Q: The target is the bacterial putative septation protein SpoVG: MEITDVRIYLRDNEKLKAFVTVTFDDDFVVRGMKVIDGNKGRFVAMPSRRRNDGTFQDIAHPINNDMREYIEEKVFKAYDEAVEKRKEELESETAAGPTAAEDAEEEEETEGIEETE

The starting antibody Fv, numbered sequentially along each chain, is: VH: QVQLQQSGPRLVRPSQTLSLTCAISGDSISSSGYLWSWIRQSPSRGLEWLGRTFVDMGNFNDYAVSVKSRITVNPDTSRNQFTLQLNSVTPEDTALYYCARRIEHTDTLDIWGQGTLVTVSS VL: QSALTQPASVSGSPGQSITISCTGTSSVIENTNYFSWYQQHPDKAPKVLLYEVSKRASGVSSRFSGSKSGNTASLTISGLQAEDQADYHCSSPYYNFRIVFGGGTKLTVL

A model of the two together, with the target as the first chain:
């Protein structure tokens, strides 16, 4: 199973750095992955749902460490490239003035984020 | 077939708000994998992407830097449409305005509205 | 000024091949495969012609081909026909699914 595309949606947030969409084998899309700047360094959170007891369950996840590392490698590469493109735009910007805040955010964008070690 | 039908005023006075509506038929604005976009075209600037809404991602909107302080794109899922509001217009905002659907995974604007020529003048 | 530069006009005779160029920076040409071309006839909305550099949209003739090398992407039209007379726009994604367009090229078929 091969990652064939990674789409990064940068956030202006201290901890939730991006939403991520990953395409596998040009055929299957997984949404709701996130780049998180956690207390022990950055990681990729899997899409999750909130259970009735307030805990969170991943709805898609790697089943071994090799696949987890592969996903993180691809996602972090794409994330770093997106950050560099944003930096290039800001450095070339003249006096356009302050940009407006982002519009709507996902209602529970940080909900379901668990830092794993 | 999916179609985008535009509506809105064709004449707007300087300092007023330009408002356009794009109605979607043949598909849902909430369908996965699409962004719903506004583009304008003028002789001096050509095609210019203005902004989009990403309903599939919790109404995650983004706008071109050149208009970010004045623009809002709003989805309306109950009416299956999305709107453009551009505040404080000047004659430089005179252009042919299009709405368009963007396919996320191919990065293409595959369906366009018919276009609305908006003139900003006194 | 657009981050993507196209010639303002090109011309050719029926049956010839022509190439329309689109030049930019590494971030908008060399380092992306999500590069597109749009065809726009007078008084009509643009229509996607090529995507992902060289892939043809549904119904597009094999006379249209695309490529890129370094900081230049190219649209080539072989066997030029009268109906090919139109404006041609290149585009590339920017971060957060923003889009940059070239200035457009008017193709005249003589």
């Amino acid at each position: 199973m091969e990652i064939t595309d990674v789409r990064i949606y940068l956030r202006d947030n201290e901890k939730l750095k991006a939403f991520v969409t990953v395409t596998f084998d040009d055929d299957f899309v997984v949404r709701g992955m996130k780049v998180i700047d956690g207390n022990k360094g950055r990681f990729v959170a899997m899409p999750s749902r909130r259970r009735n007891d307030g805990t969170f369950q991943d709805i898609a996840h790697p089943i071994n460490n090799d696949m987890r590392e592969y996903i993180e490698e691809k996602v972090f590469k794409a994330y770093d490239e997106a950050v560099e493109k944003r930096k290039e735009e800001l450095e070339s910007e003249t006096a356009a003035g302050p940009t407006a805040a982002e519009d709507a955010e996902e209602e529970e964008e940080t909900e379901g984020i668990e830092e794993t070690e | 077939q999916v179609q985008l039908q535009q509506s809105g005023p064709r004449l707007v006075r300087p300092s007023q708000t330009l408002s356009l509506t794009c109605a979607i038929s043949g598909d849902s604005i909430s369908s996965s994998g699409y962004l719903w976009s506004w583009i304008r075209q003028s002789p001096s600037r050509g095609l210019e992407w203005l902004g989009r809404t990403f309903v599939d991602m919790g109404n995650f909107n983004d706008y071109a830097v050149s208009v970010k302080s004045r623009i809002t794109v709003n989805p309306d899922t109950s009416r299956n449409q999305f709107t453009l509001q551009l505040n404080s217009v000047t004659p430089e905002d005179t252009a042919l305005y299009y709405c368009a659907r963007r396919i996320e995974h191919t990065d293409t604007l595959d369906i366009w509205g018919q276009g609305t020529l908006v003139t900003v003048s006194s | 000024q657009s981050a993507l530069t196209q010639p303002a006009s090109v011309s050719g005779s029926p049956g010839q091949s022509i190439t329309i160029s689109c030049t930019g920076t590494s971030s908008v040409i060399e380092n992306t495969n999500y590069f597109s071309w749009y065809q726009q006839h007078p008084d009509k909305a643009p229509k996607v012609l090529l995507y992902e550099v060289s892939k043809r949209a549904s119904g597009v003739s094999s006379r249209f081909s695309g490529s890129k090398s370094g900081n230049t992407a190219s649209l080539t039209i072989s066997g030029l026909q009268a109906e090919d007379q139109a404006d041609y726009h290149c585009s590339s994604p920017y971060y957060n699914f923003r889009i940059v367009f070239g200035g457009g090229t008017k193709l005249t078929v003589l």

A: All structures and binding changes here come from a model's predictions, not from measurement.

Q: Does VH E104W with VL Y95R loosen the hold on the target?

A: Yes, the predicted hold is far weaker. VH Glu104 forms a salt bridge with target Arg31 and hydrogen bonds with target Arg7 and Tyr9, while VL Tyr95 lies against the target's helix. Tryptophan removes the charge and arginine the ring, and the variant cannot be placed reliably. The start remains the parent.

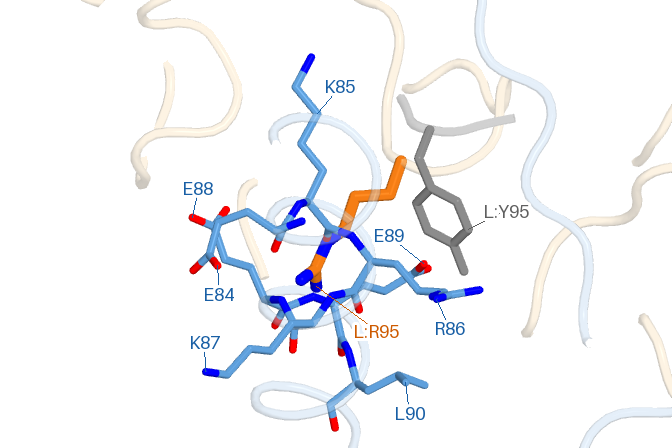
VL Y95R is overlaid on the parent's pose near target Lys85, Arg86 and Glu89, with the old side chain gray, the new orange and the target blue. Here and below, any dashes link polar atoms that lie close in one sampled model; the description keeps to bonds found in a majority of the models.

Q: Is VH M57F with VL F97N neutral for binding?

A: Yes, about neutral in the prediction, so the parent stays. VH Phe57 keeps methionine's contacts with target Tyr9 and Phe19 and adds Gly32. VL Asn97 gives up packing against target Arg7 but hydrogen-bonds to Tyr9, so gains and losses may cancel.

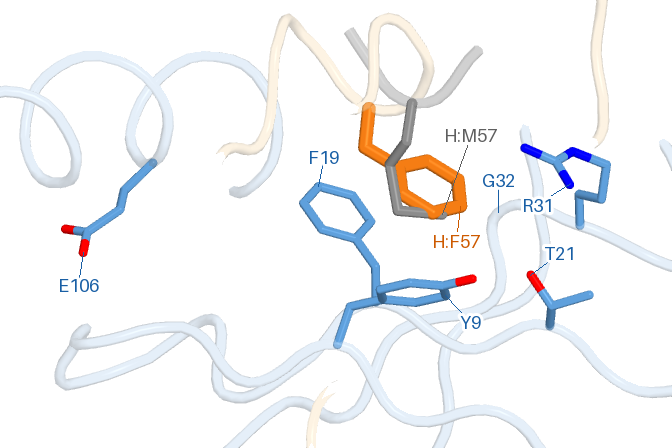
VH M57F is shown with target Tyr9, Phe19 and Gly32.

Q: Does VH F54K with VL N96V and F97V reduce binding?

A: Yes, predicted binding falls sharply, with no dependable pose. All three original residues touch target Tyr9, and VL Asn96 hydrogen-bonds to the target's Leu10 backbone. Removing two rings and an amide probably dismantles that cluster.

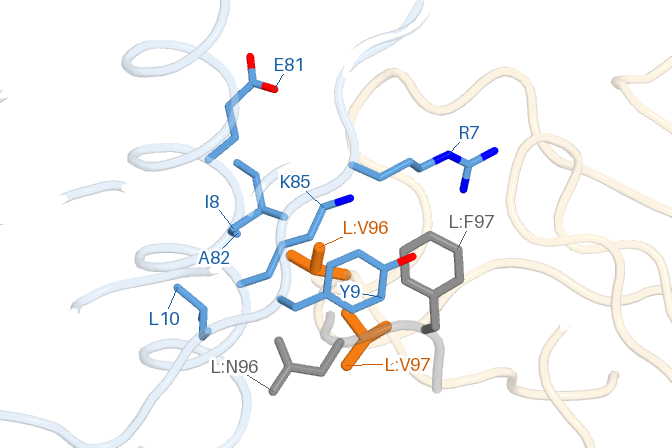
VL N96V and F97V are overlaid on the parent's pose beside target Arg7, Tyr9 and Leu10.

Q: Would you expect VH F54Y with F60Y to improve, impair or maintain binding?

A: Likely improve, and this design becomes the parent. Both CDR-H2 rings still meet target Tyr9. VH Tyr54 now hydrogen-bonds to target Arg31, and VH Tyr60 to the target's Leu10 backbone. These bonds may outweigh the salt bridge from VH Asp107 to target Arg7, lost as the pose shifts.

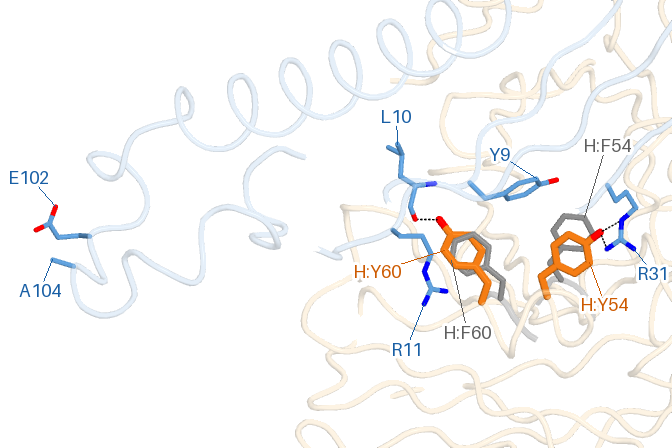
VH F54Y and F60Y appear with target Tyr9, Leu10, Arg11 and Arg31.

Q: Does VH E104D with VL Y95W weaken the hold?

A: Yes, the modelled hold is much weaker, and the placement is uncertain. Aspartate keeps the charge but may be too short to reach target Tyr9, Thr21 and Arg31 together. Tryptophan adds bulk where VL Tyr95 hydrogen-bonds to target Glu89.

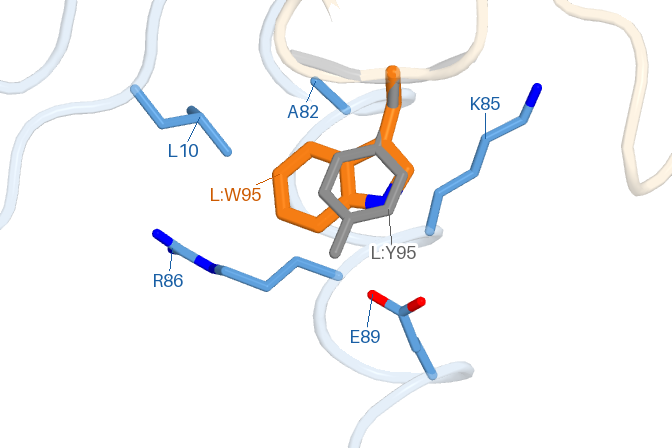
VL Y95W is overlaid on the parent's pose near target Lys85, Arg86 and Glu89.

Q: Is VL N96V with R98N a neutral change?

A: No, it is predicted to be very harmful, and no clear pose emerges. Valine's side chain cannot hydrogen-bond to target Leu10, and asparagine cannot replace the salt bridge from VL Arg98 to target Glu89. Either CDR-L3 loss could matter.

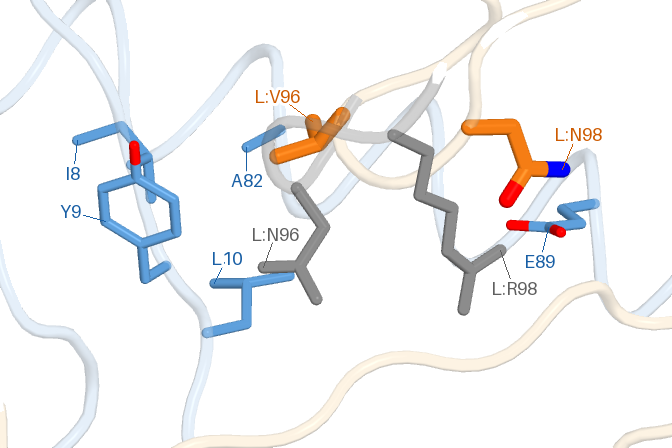
VL N96V and R98N are shown with target Tyr9, Leu10 and Glu89.

Q: Does VH E104R with VL Y95D reduce binding?

A: Yes, greatly, in the prediction. Without a trustworthy pose, repulsion is only an inference: the parent's geometry would put arginine beside target Arg7 and Arg31, and aspartate beside target Glu89.

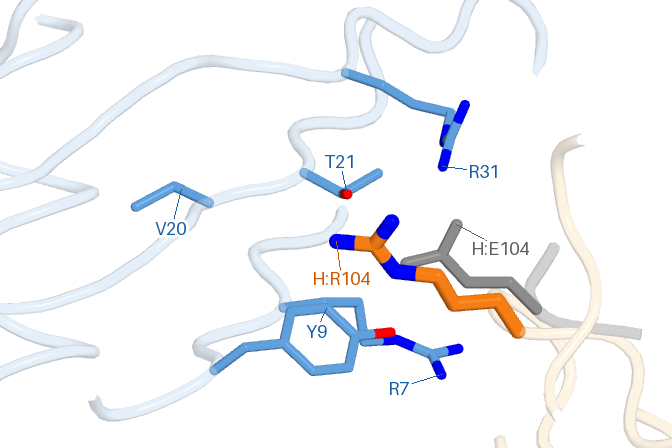
VH E104R is overlaid on the parent's pose among target Arg7, Tyr9, Thr21 and Arg31.

Q: What is your estimate for VH Y54Q and D56E with VL Y34W?

A: They likely impair binding severely, leaving the pose unresolved. Glutamine removes a ring from target Tyr9, glutamate lengthens the side chain paired with target Arg31, and tryptophan may crowd target Asp5 and Arg7. Their effects cannot be separated.

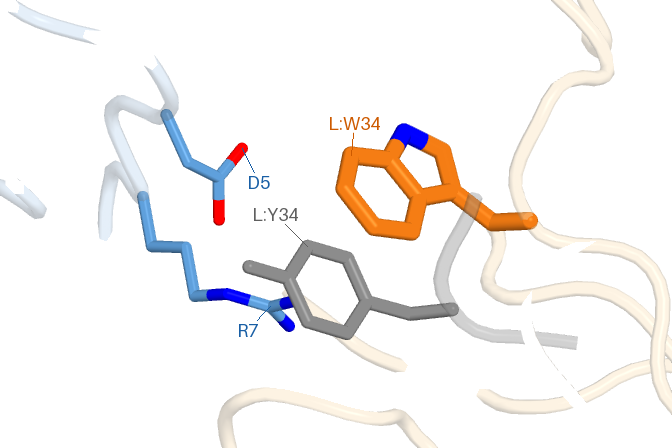
VL Y34W appears beside target Asp5 and Arg7.

Q: Does VH Y54F with M57F loosen the hold?

A: Yes, the computed hold is reduced. VH Phe54 touches target Arg31 without tyrosine's hydrogen bond, while VH Phe57 meets target Tyr9 and Phe19 as methionine does. The missing bond may contribute, but the pose also shifts and VH Asp107 regains target Arg7, so the cause is unclear.

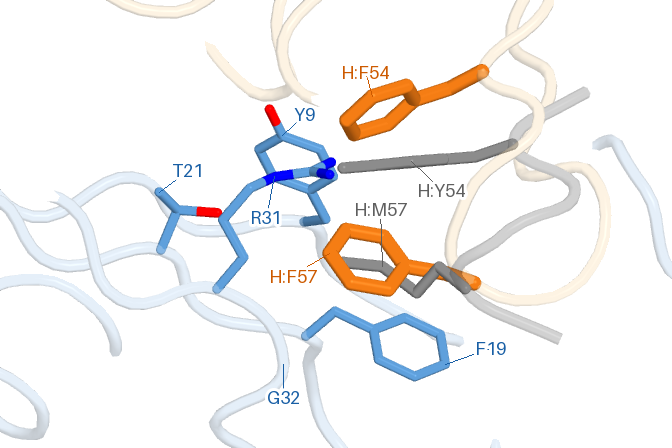
VH Y54F and M57F are shown with target Tyr9, Phe19 and Arg31.

Q: Is VH Y54W with VL Y34L neutral?

A: No, predicted binding is far worse, with no reliable placement. Tryptophan may be too large for the spot by target Tyr9 and Arg31, and leucine lacks the flat ring that VL Tyr34 rests against target Asp5 and Arg7.

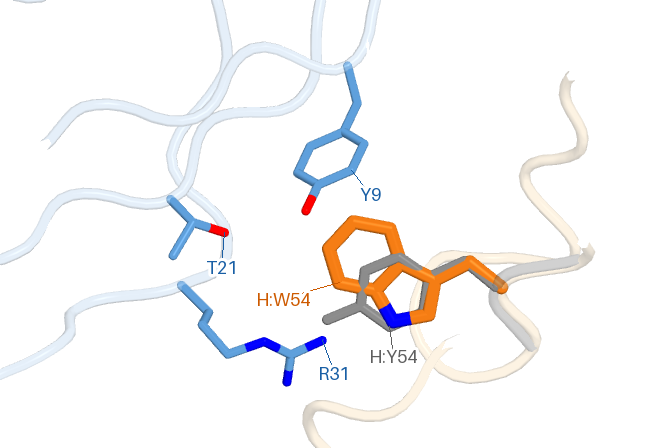
VH Y54W is overlaid on the parent's pose near target Tyr9, Thr21 and Arg31.

Q: Does VH E104D with VL N96P reduce binding?

A: Yes, modelled binding drops steeply, and the pose is uncertain. The shorter acid may again fall short of its partners. Proline removes the amide at target Leu10 and could also bend CDR-L3.

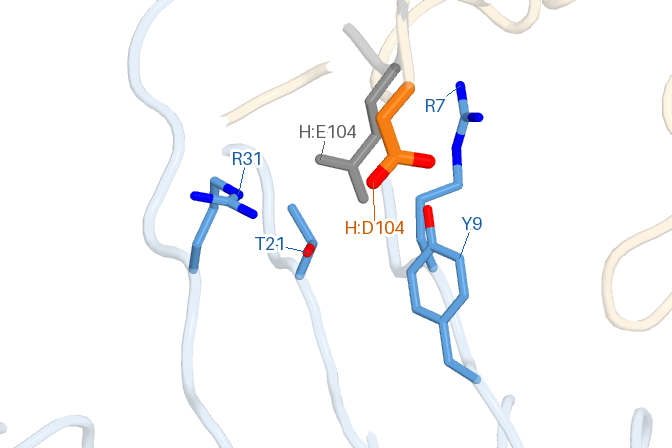
VH E104D is overlaid on the parent's pose with target Arg7, Tyr9, Thr21 and Arg31.

Q: Should VH D107L with VL Y95R improve, impair or maintain binding?

A: It likely impairs binding badly, giving no convincing pose. VH Asp107 only grazes target Arg7 in this parent, whereas VL Tyr95 lies along target Lys85, Arg86 and Glu89. That casts suspicion on the lost ring without isolating it.

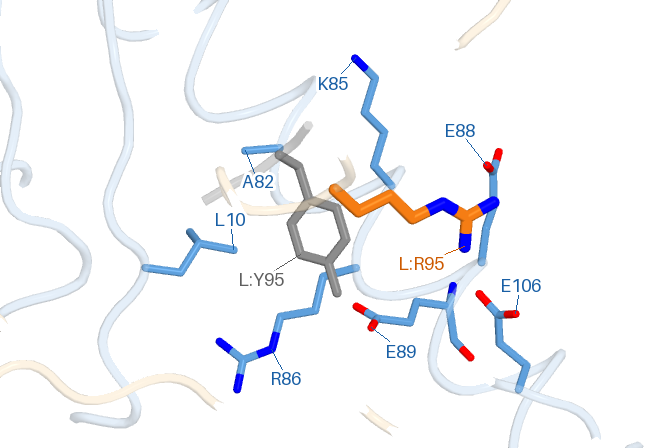
VL Y95R appears with target Lys85, Arg86 and Glu89.

Q: Do VH S32W, R52K and Y54K weaken the hold?

A: Yes, the predicted hold is far weaker, with no settled placement. In the parent, VH Ser32 and Arg52 merely brush target Arg31 and Tyr9, respectively. Replacing VH Tyr54 with lysine may cost more, removing a ring and putting positive charge near target Arg31.

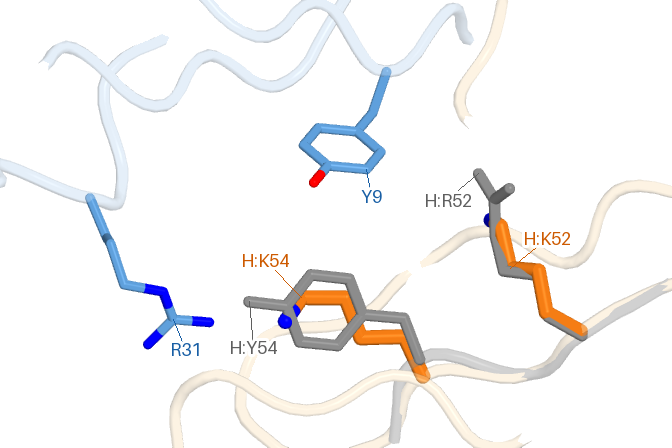
VH Y54K and R52K are overlaid on the parent's pose beside target Tyr9 and Arg31.

Q: Is VH Y54F with VL N33K and Y94S neutral?

A: No, it is predicted to be beneficial, and this design becomes the parent. VL Lys33 forms a salt bridge with target Asp26, where asparagine had no steady partner. VH Phe54 packs against target Tyr9 and Arg31, losing its hydrogen bond, and VL Ser94 stays peripheral. The new charge pair may offset a shift that costs several contacts with target Glu89, including the salt bridge from VL Arg98.

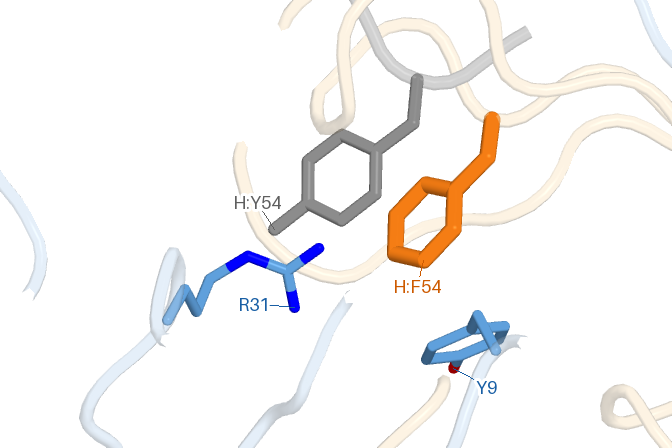
VH Y54F is shown with target Tyr9 and Arg31.

Q: Does VH Y60K with VL K33L and N96W reduce binding?

A: Yes, computed binding is far poorer, and the pose is undetermined. Leucine cannot keep the salt bridge to target Asp26. VH Tyr60 and VL Asn96 both hydrogen-bond to the target's Leu10 backbone, and their replacements probably disrupt this.

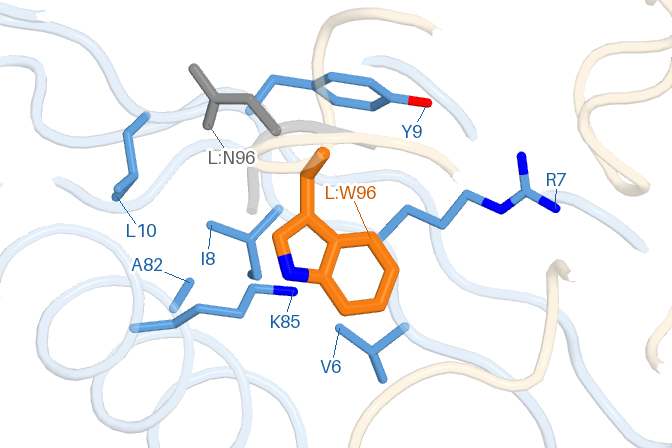
VL N96W appears near target Ile8, Tyr9 and Leu10.

Q: What do you expect from VH G33H with VL S94G and Y95F?

A: They likely impair binding. Neither VH His33 nor VL Gly94 keeps its predecessor's faint contact. VL Phe95 still lies along target Lys85, Arg86 and Glu89, but VL Asn96 loses packing against target Leu10. These modest changes do not clearly explain the decline.

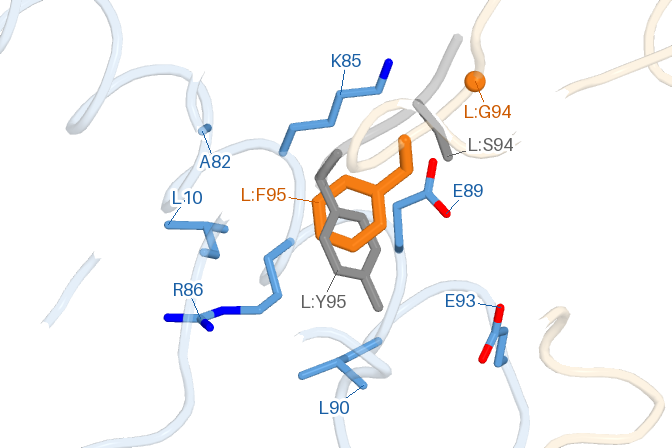
VL Y95F and S94G are shown with target Lys85, Arg86 and Glu89.

Q: Does VH N59D with Y60F loosen the hold?

A: No, the predicted hold becomes firmer, and both substitutions are kept. VH Phe60 gives up hydrogen bonds to target Leu10 and Asp103 and nestles against Tyr9, Arg11 and Phe19. VH Asp59 only skims target Arg11, though their charges are complementary. As the pose shifts, VH Arg52 replaces VH Met57 against target Tyr9, and VL Lys33 pairs with target Asp5. The gain may reflect this whole rearrangement.

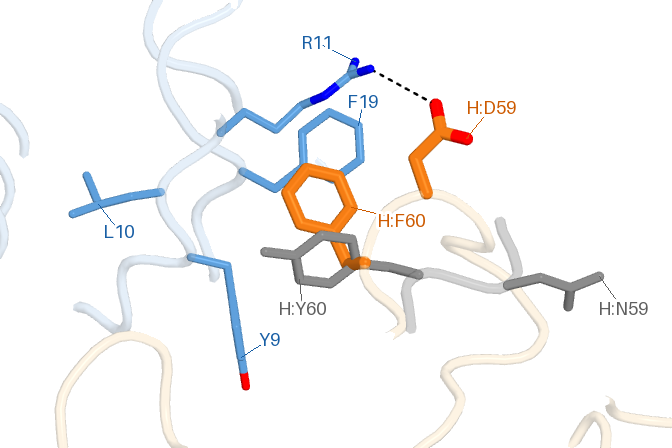
VH Y60F and N59D appear near target Tyr9, Arg11 and Phe19, with the old binder overlaid on the new pose.

Q: Which design is best overall?

A: That one, predicted to bind far better than the start. It carries VH N59D with VL N33K and Y94S, while VH positions 54 and 60 are back to phenylalanine: VH: QVQLQQSGPRLVRPSQTLSLTCAISGDSISSSGYLWSWIRQSPSRGLEWLGRTFVDMGDFNDYAVSVKSRITVNPDTSRNQFTLQLNSVTPEDTALYYCARRIEHTDTLDIWGQGTLVTVSS VL: QSALTQPASVSGSPGQSITISCTGTSSVIENTKYFSWYQQHPDKAPKVLLYEVSKRASGVSSRFSGSKSGNTASLTISGLQAEDQADYHCSSPSYNFRIVFGGGTKLTVL

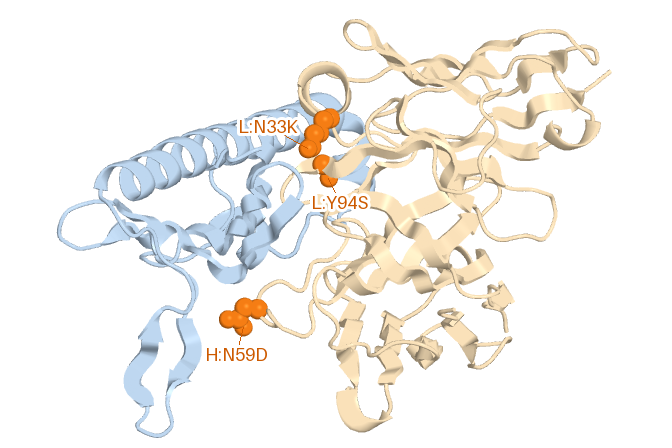
The final complex shows the target in pale blue and the binder in pale orange, with side chains that differ from the start as orange spheres.

Q: What does this target want from a binder?

A: The predictions favor rings around target Tyr9, supplied by VH Phe54, VH Phe60 and VL Phe97. Tyrosine also serves at the two VH positions, depending on context, and VL Asn97 is tolerated alongside VH M57F.

They also favor matched charges: VH Asp56, Glu104 and Asp107 facing target Arg31 and Arg7, and VL Lys33, beside Tyr34, facing target Asp5. VL Asn96 supplies a small polar side chain for the target's Leu10 backbone, and VL Tyr95 a ring for its helix.

They disfavor replacing VH Glu104, even with aspartate, replacing VL Tyr34 or Asn96, and putting charge or tryptophan at VH position 54 or VL position 95. Every design combines substitutions, so each single-position preference remains an inference.